The binder in this exercise covers a surface of an Hsp20/alpha crystallin family protein from Streptomycetaceae, made of beta strands and their adjoining loops. The binder itself is a 67-residue miniprotein with helices followed by strands.

Target sequence: MFMRTAVTRQVDPTARATRPGSVSWPAPIPVDAWREGDRFVIALDLPGVPAEAVDVEVTGRLVTVRAERRPAQLGQGARVEASERRHGVFARRIELADTLDPGRLQAALDDGVLTLTVPVKQVAKPRRITVQGSAGAQPRPRQDAAAPAAA

Starting binder sequence: QSFIERFEAMSDEERTREMRRLIRMFRSNPNLPVKPLAIISDDGDDDDDGHTLIFEENGTLYMLRLQ

Here is the predicted structure of the unmutated complex.
Amino acid sequence: MFMRTAVTRQVDPTARATRPGSVSWPAPIPVDAWREGDRFVIALDLPGVPAEAVDVEVTGRLVTVRAERRPAQLGQGARVEASERRHGVFARRIELADTLDPGRLQAALDDGVLTLTVPVKQVAKPRRITVQGSAGAQPRPRQDAAAPAAA
Amino acid sequence: QSFIERFEAMSDEERTREMRRLIRMFRSNPNLPVKPLAIISDDGDDDDDGHTLIFEENGTLYMLRLQ
Repeated sequence: MFMRTAVTRQVDPTARATRPGSVSWPAPIPVDAWREGDRFVIALDLPGVPAEAVDVEVTGRLVTVRAERRPAQLGQGARVEASERRHGVFARRIELADTLDPGRLQAALDDGVLTLTVPVKQVAKPRRITVQGSAGAQPRPRQDAAAPAAA
Repeated sequence: QSFIERFEAMSDEERTREMRRLIRMFRSNPNLPVKPLAIISDDGDDDDDGHTLIFEENGTLYMLRLQ
């Protein structure tokens, strides 16, 4: 049975480096990606981030996701005893193949997951052109079944 | 032989070189028999690591990660 995933890893001495989550050094966003029919789907984990704090920018084939997660507001006299949740700015860059259509990208945030859906570019479909004649022409308010305009 | 079969037979050093070659070719946009669908990366200044290639071969998507 052939394995469907291949992962190449080097020892990365910076694998444990903590990024501060600022505009200059955004923290990474966990990502999954898959294909659904004629669409490429990307899911990004952004728990606790409201939609107004998410920015998705498309420039050519480049999609940039930025988000901000604010720390909890602490009550008076509170002391932080443990802090493992990352806060601040998060980002991911996605460079799409030219077979995908970023102009039709859709984005939705639900249950702390941002989902980007990018359709595959469609081949131009044949289109029937209505030829109008001068004799007896009148407006067509709607189409009949199986009766398109004359060729 | 499929790209995945050849890639899995490579040593770690060969895989790293192949991944970097594919990233460069994807960005230069030449015609390739096998072309990644996407490169996913962190938004860092000098980080060549952390790139993930997503590509399709024979209807199967693969995720390859450069460390």

On the target, the strand portion of this surface comprises Val31 to Arg35, Phe40, and Arg92 to Leu96. The loops contribute Pro28, Arg61, and Ala97 to Leu100.

All structures and effects on binding described here are computed, and none has been measured. Every mutation is in the binder, and each design is made from and compared with the reference, the best design up to that point. The first reference is the starting binder, which cannot be placed on the target with confidence.

## Design 1: both helices

What happens with Glu5Leu in the first helix and Phe26Leu in the second?

Prediction: The pair is predicted to be damaging. One mutation removes a charge and the other trades an aromatic ring for a smaller aliphatic group. The binder has no reliable placement before or after, so contacts cannot explain the loss. The starting binder remains the reference.

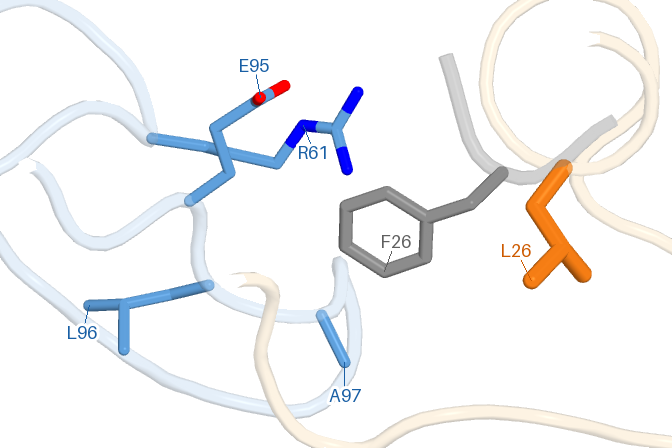
Phe26Leu with target Arg61, Glu95, Leu96 and Ala97; in the close-ups, the old side chain is gray, the new one orange and the target's residues blue. Dashes in these pictures mark polar contacts in a single prediction; the discussion ignores those that don't recur across predictions.

## Design 2: a loop and the second strand

How does the binder fare with Asp42Thr in a loop and Ile54Lys in the second strand?

Prediction: Predicted affinity is lower, and both mutations are dropped. The loop loses a negative charge while the strand exchanges a hydrophobic side chain for a positive one. Either could be responsible, and the complex is too uncertain to tell.

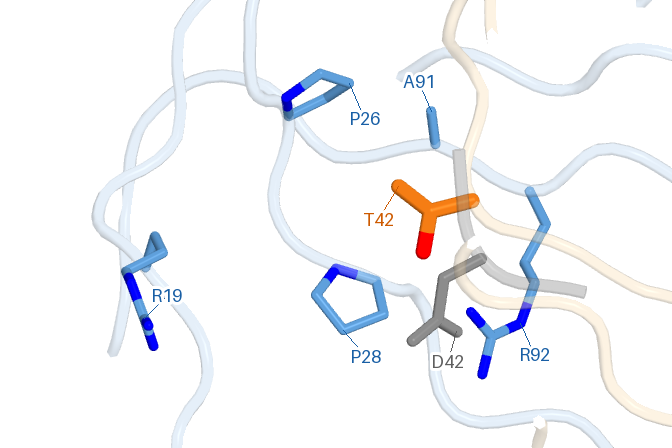
Asp42Thr with target Arg19, Pro26, Pro28, Ala91 and Arg92.

## Design 3: position 26

What does Phe26Leu do by itself?

Prediction: This design is predicted to bind worse, so Phe26 stays. The helix mutation is thus unfavorable even without Glu5Leu. Leucine is still hydrophobic, which suggests that the size or flat shape of the ring matters, although no trustworthy contacts are available to confirm it.

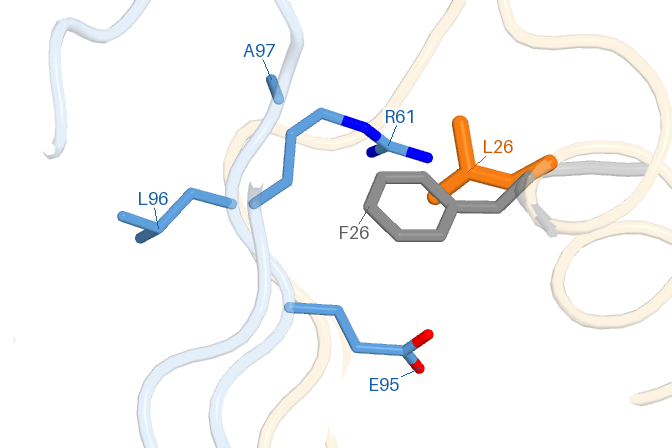
Phe26Leu with target Arg61, Glu95, Leu96 and Ala97.

## Design 4: position 7

What follows from Phe7His in the first helix?

Prediction: The mutation is predicted to be damaging and is discarded. Histidine keeps a ring but makes it smaller and more polar, which might disturb the binder's own packing. That is only a guess, since the binder's location remains unresolved.

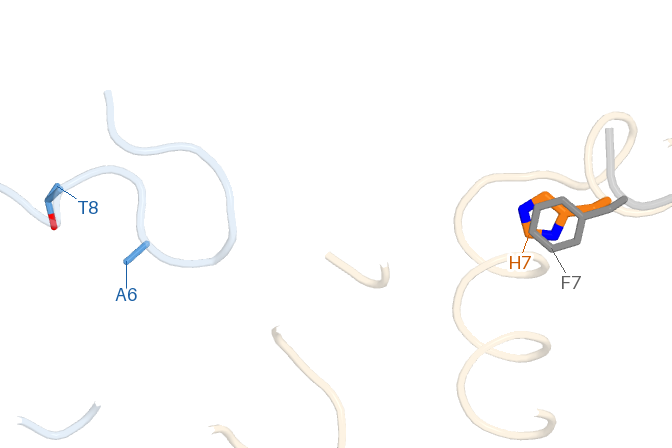
Phe7His with target Ala6 and Thr8.

## Design 5: position 66

How does Leu66Ala, near the end of the third strand, affect the binder?

Prediction: It is predicted to be tolerated, with little change either way. Trimming leucine to a methyl group leaves the binding arrangement as uncertain as before, so this says little about the position's role. The reference is unchanged.

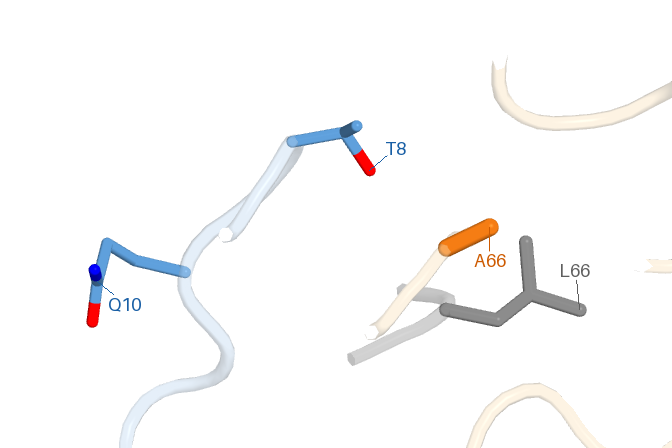
Leu66Ala with target Thr8 and Gln10.

## Design 6: the second and third strands

What is the effect of Glu56Arg in the second strand together with Tyr62Asp in the third?

Prediction: The binder is predicted to bind worse, and neither mutation is kept. One reverses a charge, and the other replaces a large aromatic side chain with a short acid. With no dependable model of the complex, the cause stays open.

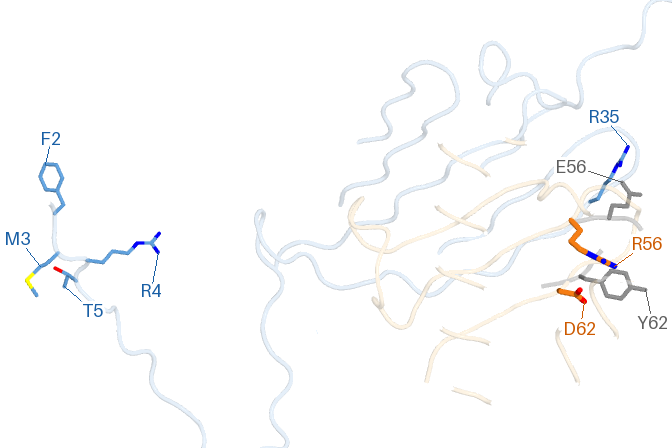
Tyr62Asp and Glu56Arg with target Phe2, Met3, Arg4, Thr5 and Arg35.

## Design 7: position 61

What comes of Leu61Thr in the third strand?

Prediction: Predicted affinity is higher, and this design becomes the reference. The binder now takes up a definite position on the target, with its Thr61 just grazing target Arg35. Threonine is smaller than leucine, favors strands and carries a hydroxyl, so it may sit more comfortably beside this charged residue. So light a contact does not fully explain the gain.

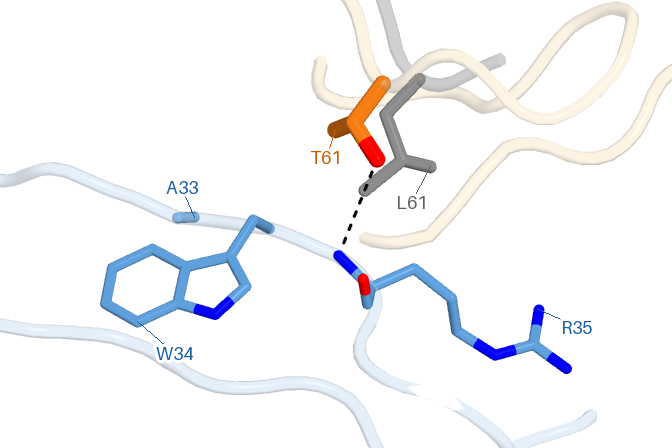
Leu61Thr with target Ala33, Trp34 and Arg35.

## Design 8: the first and third strands

How do Ile39Leu in the first strand and Thr60Glu and Arg65Thr in the third perform together?

Prediction: The combination is predicted to be advantageous, and all three mutations enter the reference. Binder Ile39 already forms a backbone-to-backbone hydrogen bond with target Glu95, as paired strands do. Leucine keeps that bond and also rests its side chain against Glu95, whose carbon stem can offer a nonpolar surface. Elsewhere, binder Phe26 gains a hydrogen bond involving backbone with target Arg61.

Binder positions 60 and 65 make no lasting contact with the target before or after. The added packing at 39 is a plausible source of the gain, but the mutations are not tested separately.

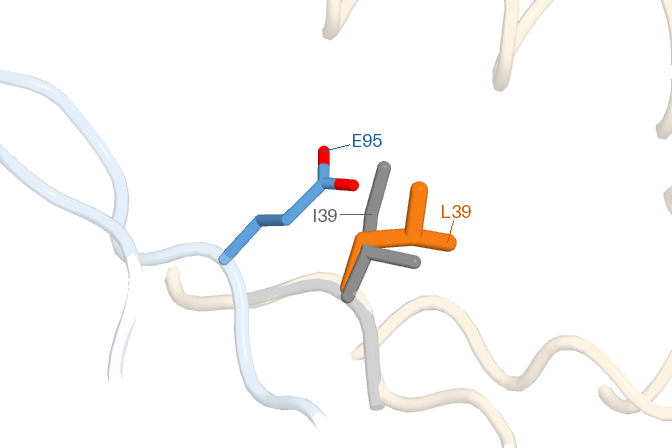
Ile39Leu with target Glu95.

## Design 9: position 39

What happens when the first strand receives Leu39Arg?

Prediction: Predicted affinity is far lower, and Leu39 stays. The leucine packs against target Glu95 and bonds to its backbone, whereas with arginine the whole binder loses its well-defined position. A positive charge might seem a natural partner for glutamate, but target Arg93 is also nearby. Repulsion or a poor fit may disrupt the strand pairing that both isoleucine and leucine support.

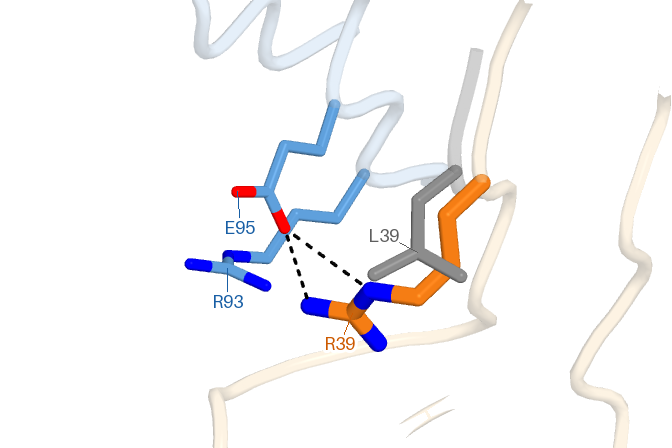
Leu39Arg with target Arg93 and Glu95.

## Design 10: position 19

What does Met19Leu do in the second helix?

Prediction: The design is predicted to bind better and takes over as the reference. Neither side chain makes a consistent contact with the target, so the interface offers no direct explanation. Leucine is less flexible than methionine and suits helices, and it may help steady the binder's fold.

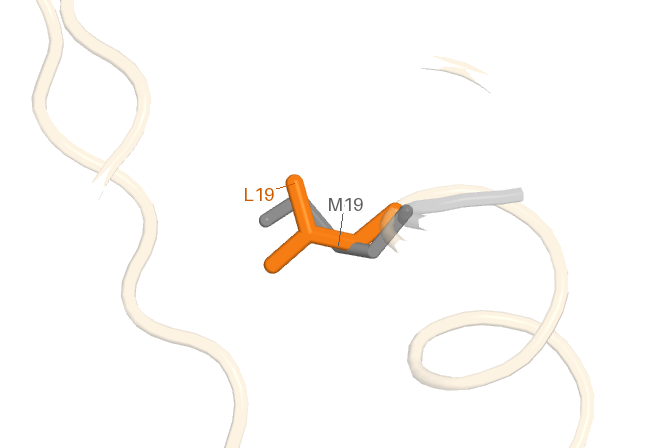
Met19Leu, with no target residue close enough to be drawn.

## Design 11: positions 48 and 54

How does the binder respond to Asp48Leu in a loop and Ile54Val in the second strand?

Prediction: The pair is predicted to be advantageous and is carried forward. Binder Ile54 lies against target Phe40, and the shorter valine touches both Phe40 and Ala33. Binder Thr61 also gains packing against target Trp34 and a hydrogen bond to the backbone of target Arg35.

A smaller hydrophobic side chain may let the binder's sheet settle closer to the target. Position 48 stays clear of the interface, but an indirect contribution from Asp48Leu cannot be excluded.

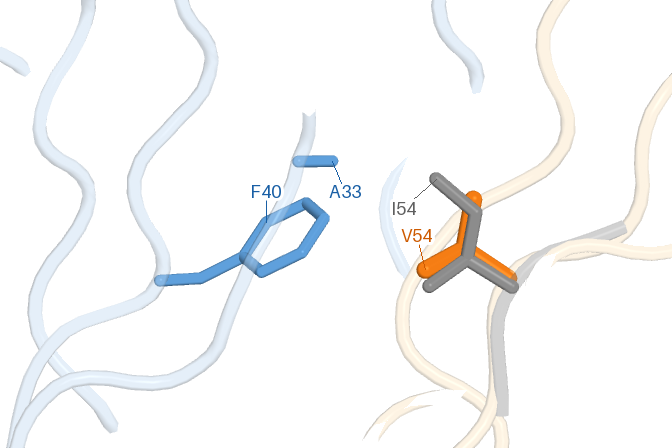
Ile54Val with target Ala33 and Phe40.

## Design 12: position 35

What is the result of Lys35Glu in the first strand?

Prediction: The charge reversal is predicted to be tolerated, leaving affinity about the same. Binder Lys35 lies near target Arg35, a like charge. Glutamate removes that pairing but forms no persistent contact of its own. The repulsion probably costs little, and the reference keeps its lysine.

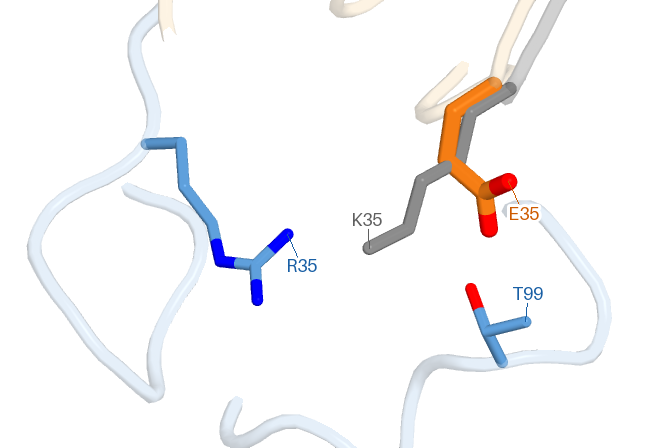
Lys35Glu with target Arg35 and Thr99.

## Design 13: positions 37 and 61

What happens with Leu37Ile in the first strand and Thr61Ser in the third?

Prediction: This design is predicted to bind worse and is set aside. At binder position 37, isoleucine preserves leucine's packing on target Phe40 and its backbone hydrogen bond with target Ala97. At 61, serine loses threonine's packing on target Trp34 and its bond to the backbone of target Arg35, and only brushes that arginine.

The contacts point toward Thr61Ser, though it is not tested alone. Threonine may offer a useful middle size, less bulky than the original leucine but with a methyl group that serine lacks.

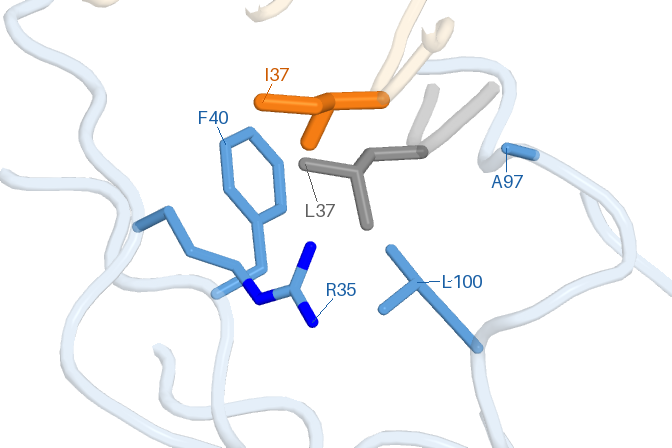
Leu37Ile with target Arg35, Phe40, Ala97 and Leu100.

## Design 14: positions 36 and 56

How do Pro36Glu in the first strand and Glu56Asp in the second affect the binder?

Prediction: Together they are predicted to be severely damaging, and both are rejected. Binder Pro36 sits against target Ala97, whereas glutamate makes only glancing contact with Ala97 and Thr99. Binder Glu56 forms a salt bridge with target Arg35, which aspartate scarcely reaches. New packing between binder Pro30 and target Arg61 does not compensate.

Aspartate keeps the charge but is one carbon shorter, so reach probably matters at 56. Losing proline also removes a rigid, nonpolar ring. Either change, or both, could account for the large drop.

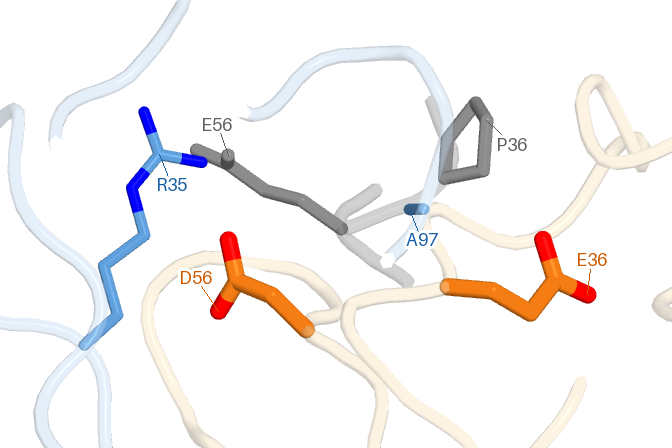
Pro36Glu and Glu56Asp with target Arg35 and Ala97.

## Design 15: positions 30 and 51

What follows from Pro30Leu in a loop and His51Phe in the second strand?

Prediction: Predicted affinity is higher, making this the new reference. Neither position holds a stable contact with the target before or after, so contacts do not explain the result. Leucine frees the loop from proline's constraint and phenylalanine is more hydrophobic than histidine, either of which might alter how the binder packs internally.

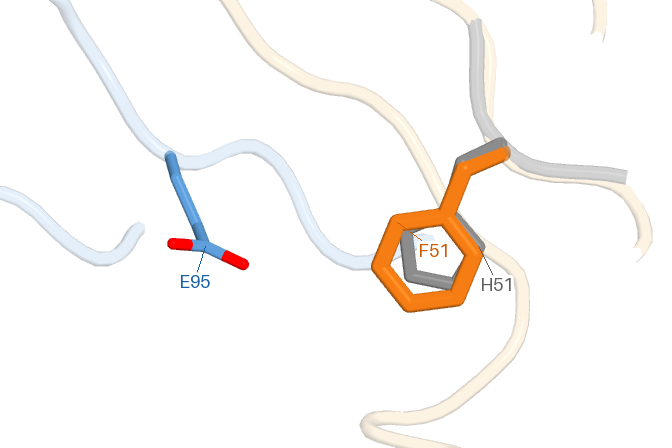
His51Phe with target Glu95.

## Design 16: positions 29 and 43

What is the effect of the loop mutations Asn29Gly and Asp43Glu?

Prediction: They are predicted to be tolerated, with no clear gain, and the reference stands. Glycine gives up the faint contact between binder Asn29 and target Asp98. Binder Asp43 has no regular partner on the target, but the longer glutamate forms a salt bridge with target Arg66 and packs against target Thr64 and Ala91. From this design alone, a gain and a loss could be cancelling out.

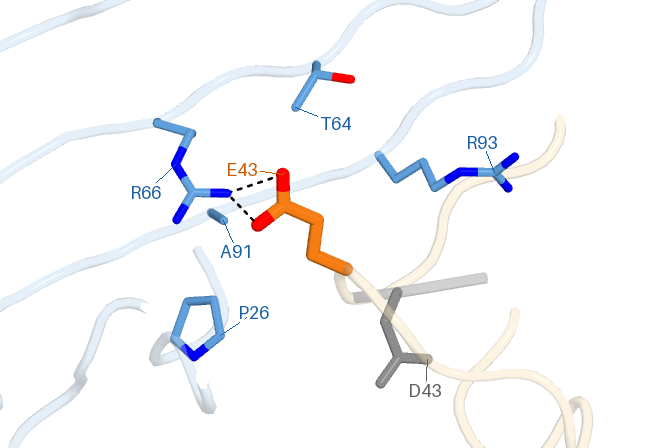
Asp43Glu with target Pro26, Thr64, Arg66, Ala91 and Arg93.

## Design 17: position 43

What does Asp43Glu do by itself?

Prediction: Predicted affinity is essentially unchanged, so the mutation is not adopted. Glutamate again reaches target Arg66, and the result argues against Asn29Gly having masked a benefit. An exposed salt bridge from a flexible loop may only repay the cost of shedding water and fixing the side chains in place.

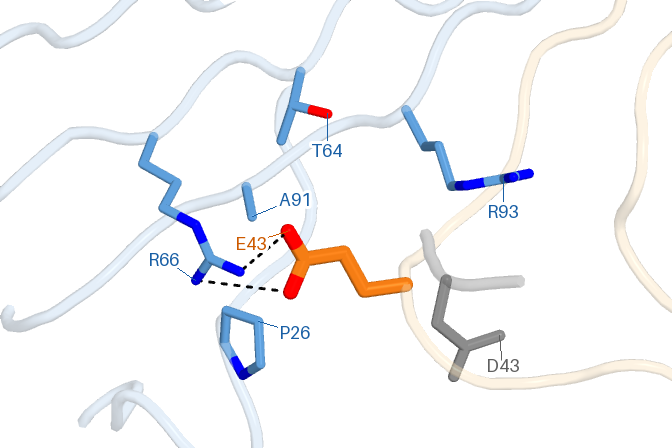
Asp43Glu with target Pro26, Thr64, Arg66, Ala91 and Arg93.

## Design 18: positions 28, 31 and 43

How does the binder fare with Ser28Ala in the second helix and Asn31Pro and Asp43Glu in loops?

Prediction: The set is predicted to be tolerated, binding about as well as the reference, which is retained. Binder positions 28 and 31 remain out of regular contact with the target. Glu43 pairs with target Arg66 and leans on target Ala91, and the binder shifts on the surface. Once again, these added contacts bring no predicted advantage.

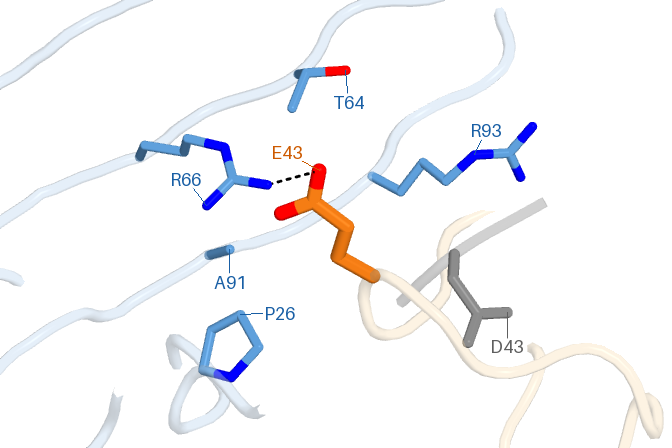
Asp43Glu with target Pro26, Thr64, Arg66, Ala91 and Arg93.

## The resulting binder

Design 15 is the best overall. It carries Met19Leu, Pro30Leu, Ile39Leu, Asp48Leu, His51Phe, Ile54Val, Thr60Glu, Leu61Thr and Arg65Thr. It is predicted to bind far better than the starting binder, and its interface is modelled with confidence.

Final binder sequence: QSFIERFEAMSDEERTRELRRLIRMFRSNLNLPVKPLALISDDGDDDLDGFTLVFEENGETYMLTLQ

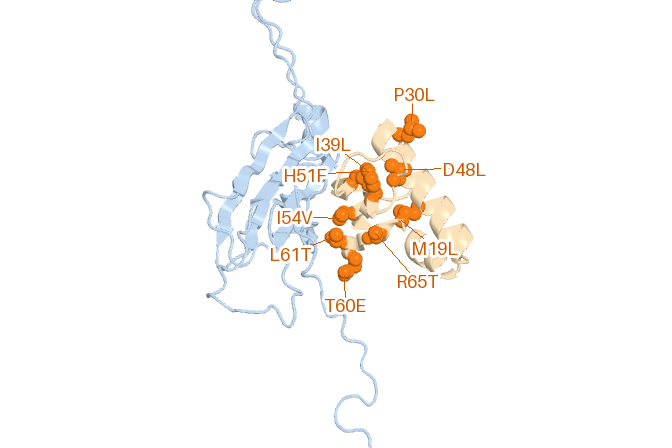
The whole final complex, with the target in pale blue, the binder in pale orange and the side chains that differ from the start as orange spheres.

## What the predictions favor on this target

The predictions favor a binder strand running alongside the target's strand, with backbone hydrogen bonds from binder Leu37, Leu39 and Ser41 to target Ala97, Glu95 and Arg93, respectively. Nonpolar side chains support this pairing. Binder Leu37, Ala38 and Val54 cover target Phe40, binder Ile40 meets target Arg92 and Ile94, and binder Leu39 rests on target Glu95. From the helix, binder Phe26 contacts target Glu95 and Ala97, and its ring is preferred to leucine.

Opposite charges complete the interface: binder Glu56 pairs with target Arg35, binder Asp42 with target Arg92, and binder Arg27 with target Glu95, despite target Arg93 nearby. Threonine is the favored residue at binder position 61, although its contacts are not persistent in the final model. Leucine is preferred to methionine at binder position 19, away from the interface.

Above all, the predictions argue against arginine at binder position 39 and against combining Pro36Glu with Glu56Asp. More tentatively, because these mutations appear only in pairs, they discourage lysine at 54, arginine at 56, threonine at 42 and serine at 61. Reversing the charge of binder Lys35 or reaching for target Arg66 brings no predicted gain, so the paired strand and its nonpolar packing are the features to preserve first.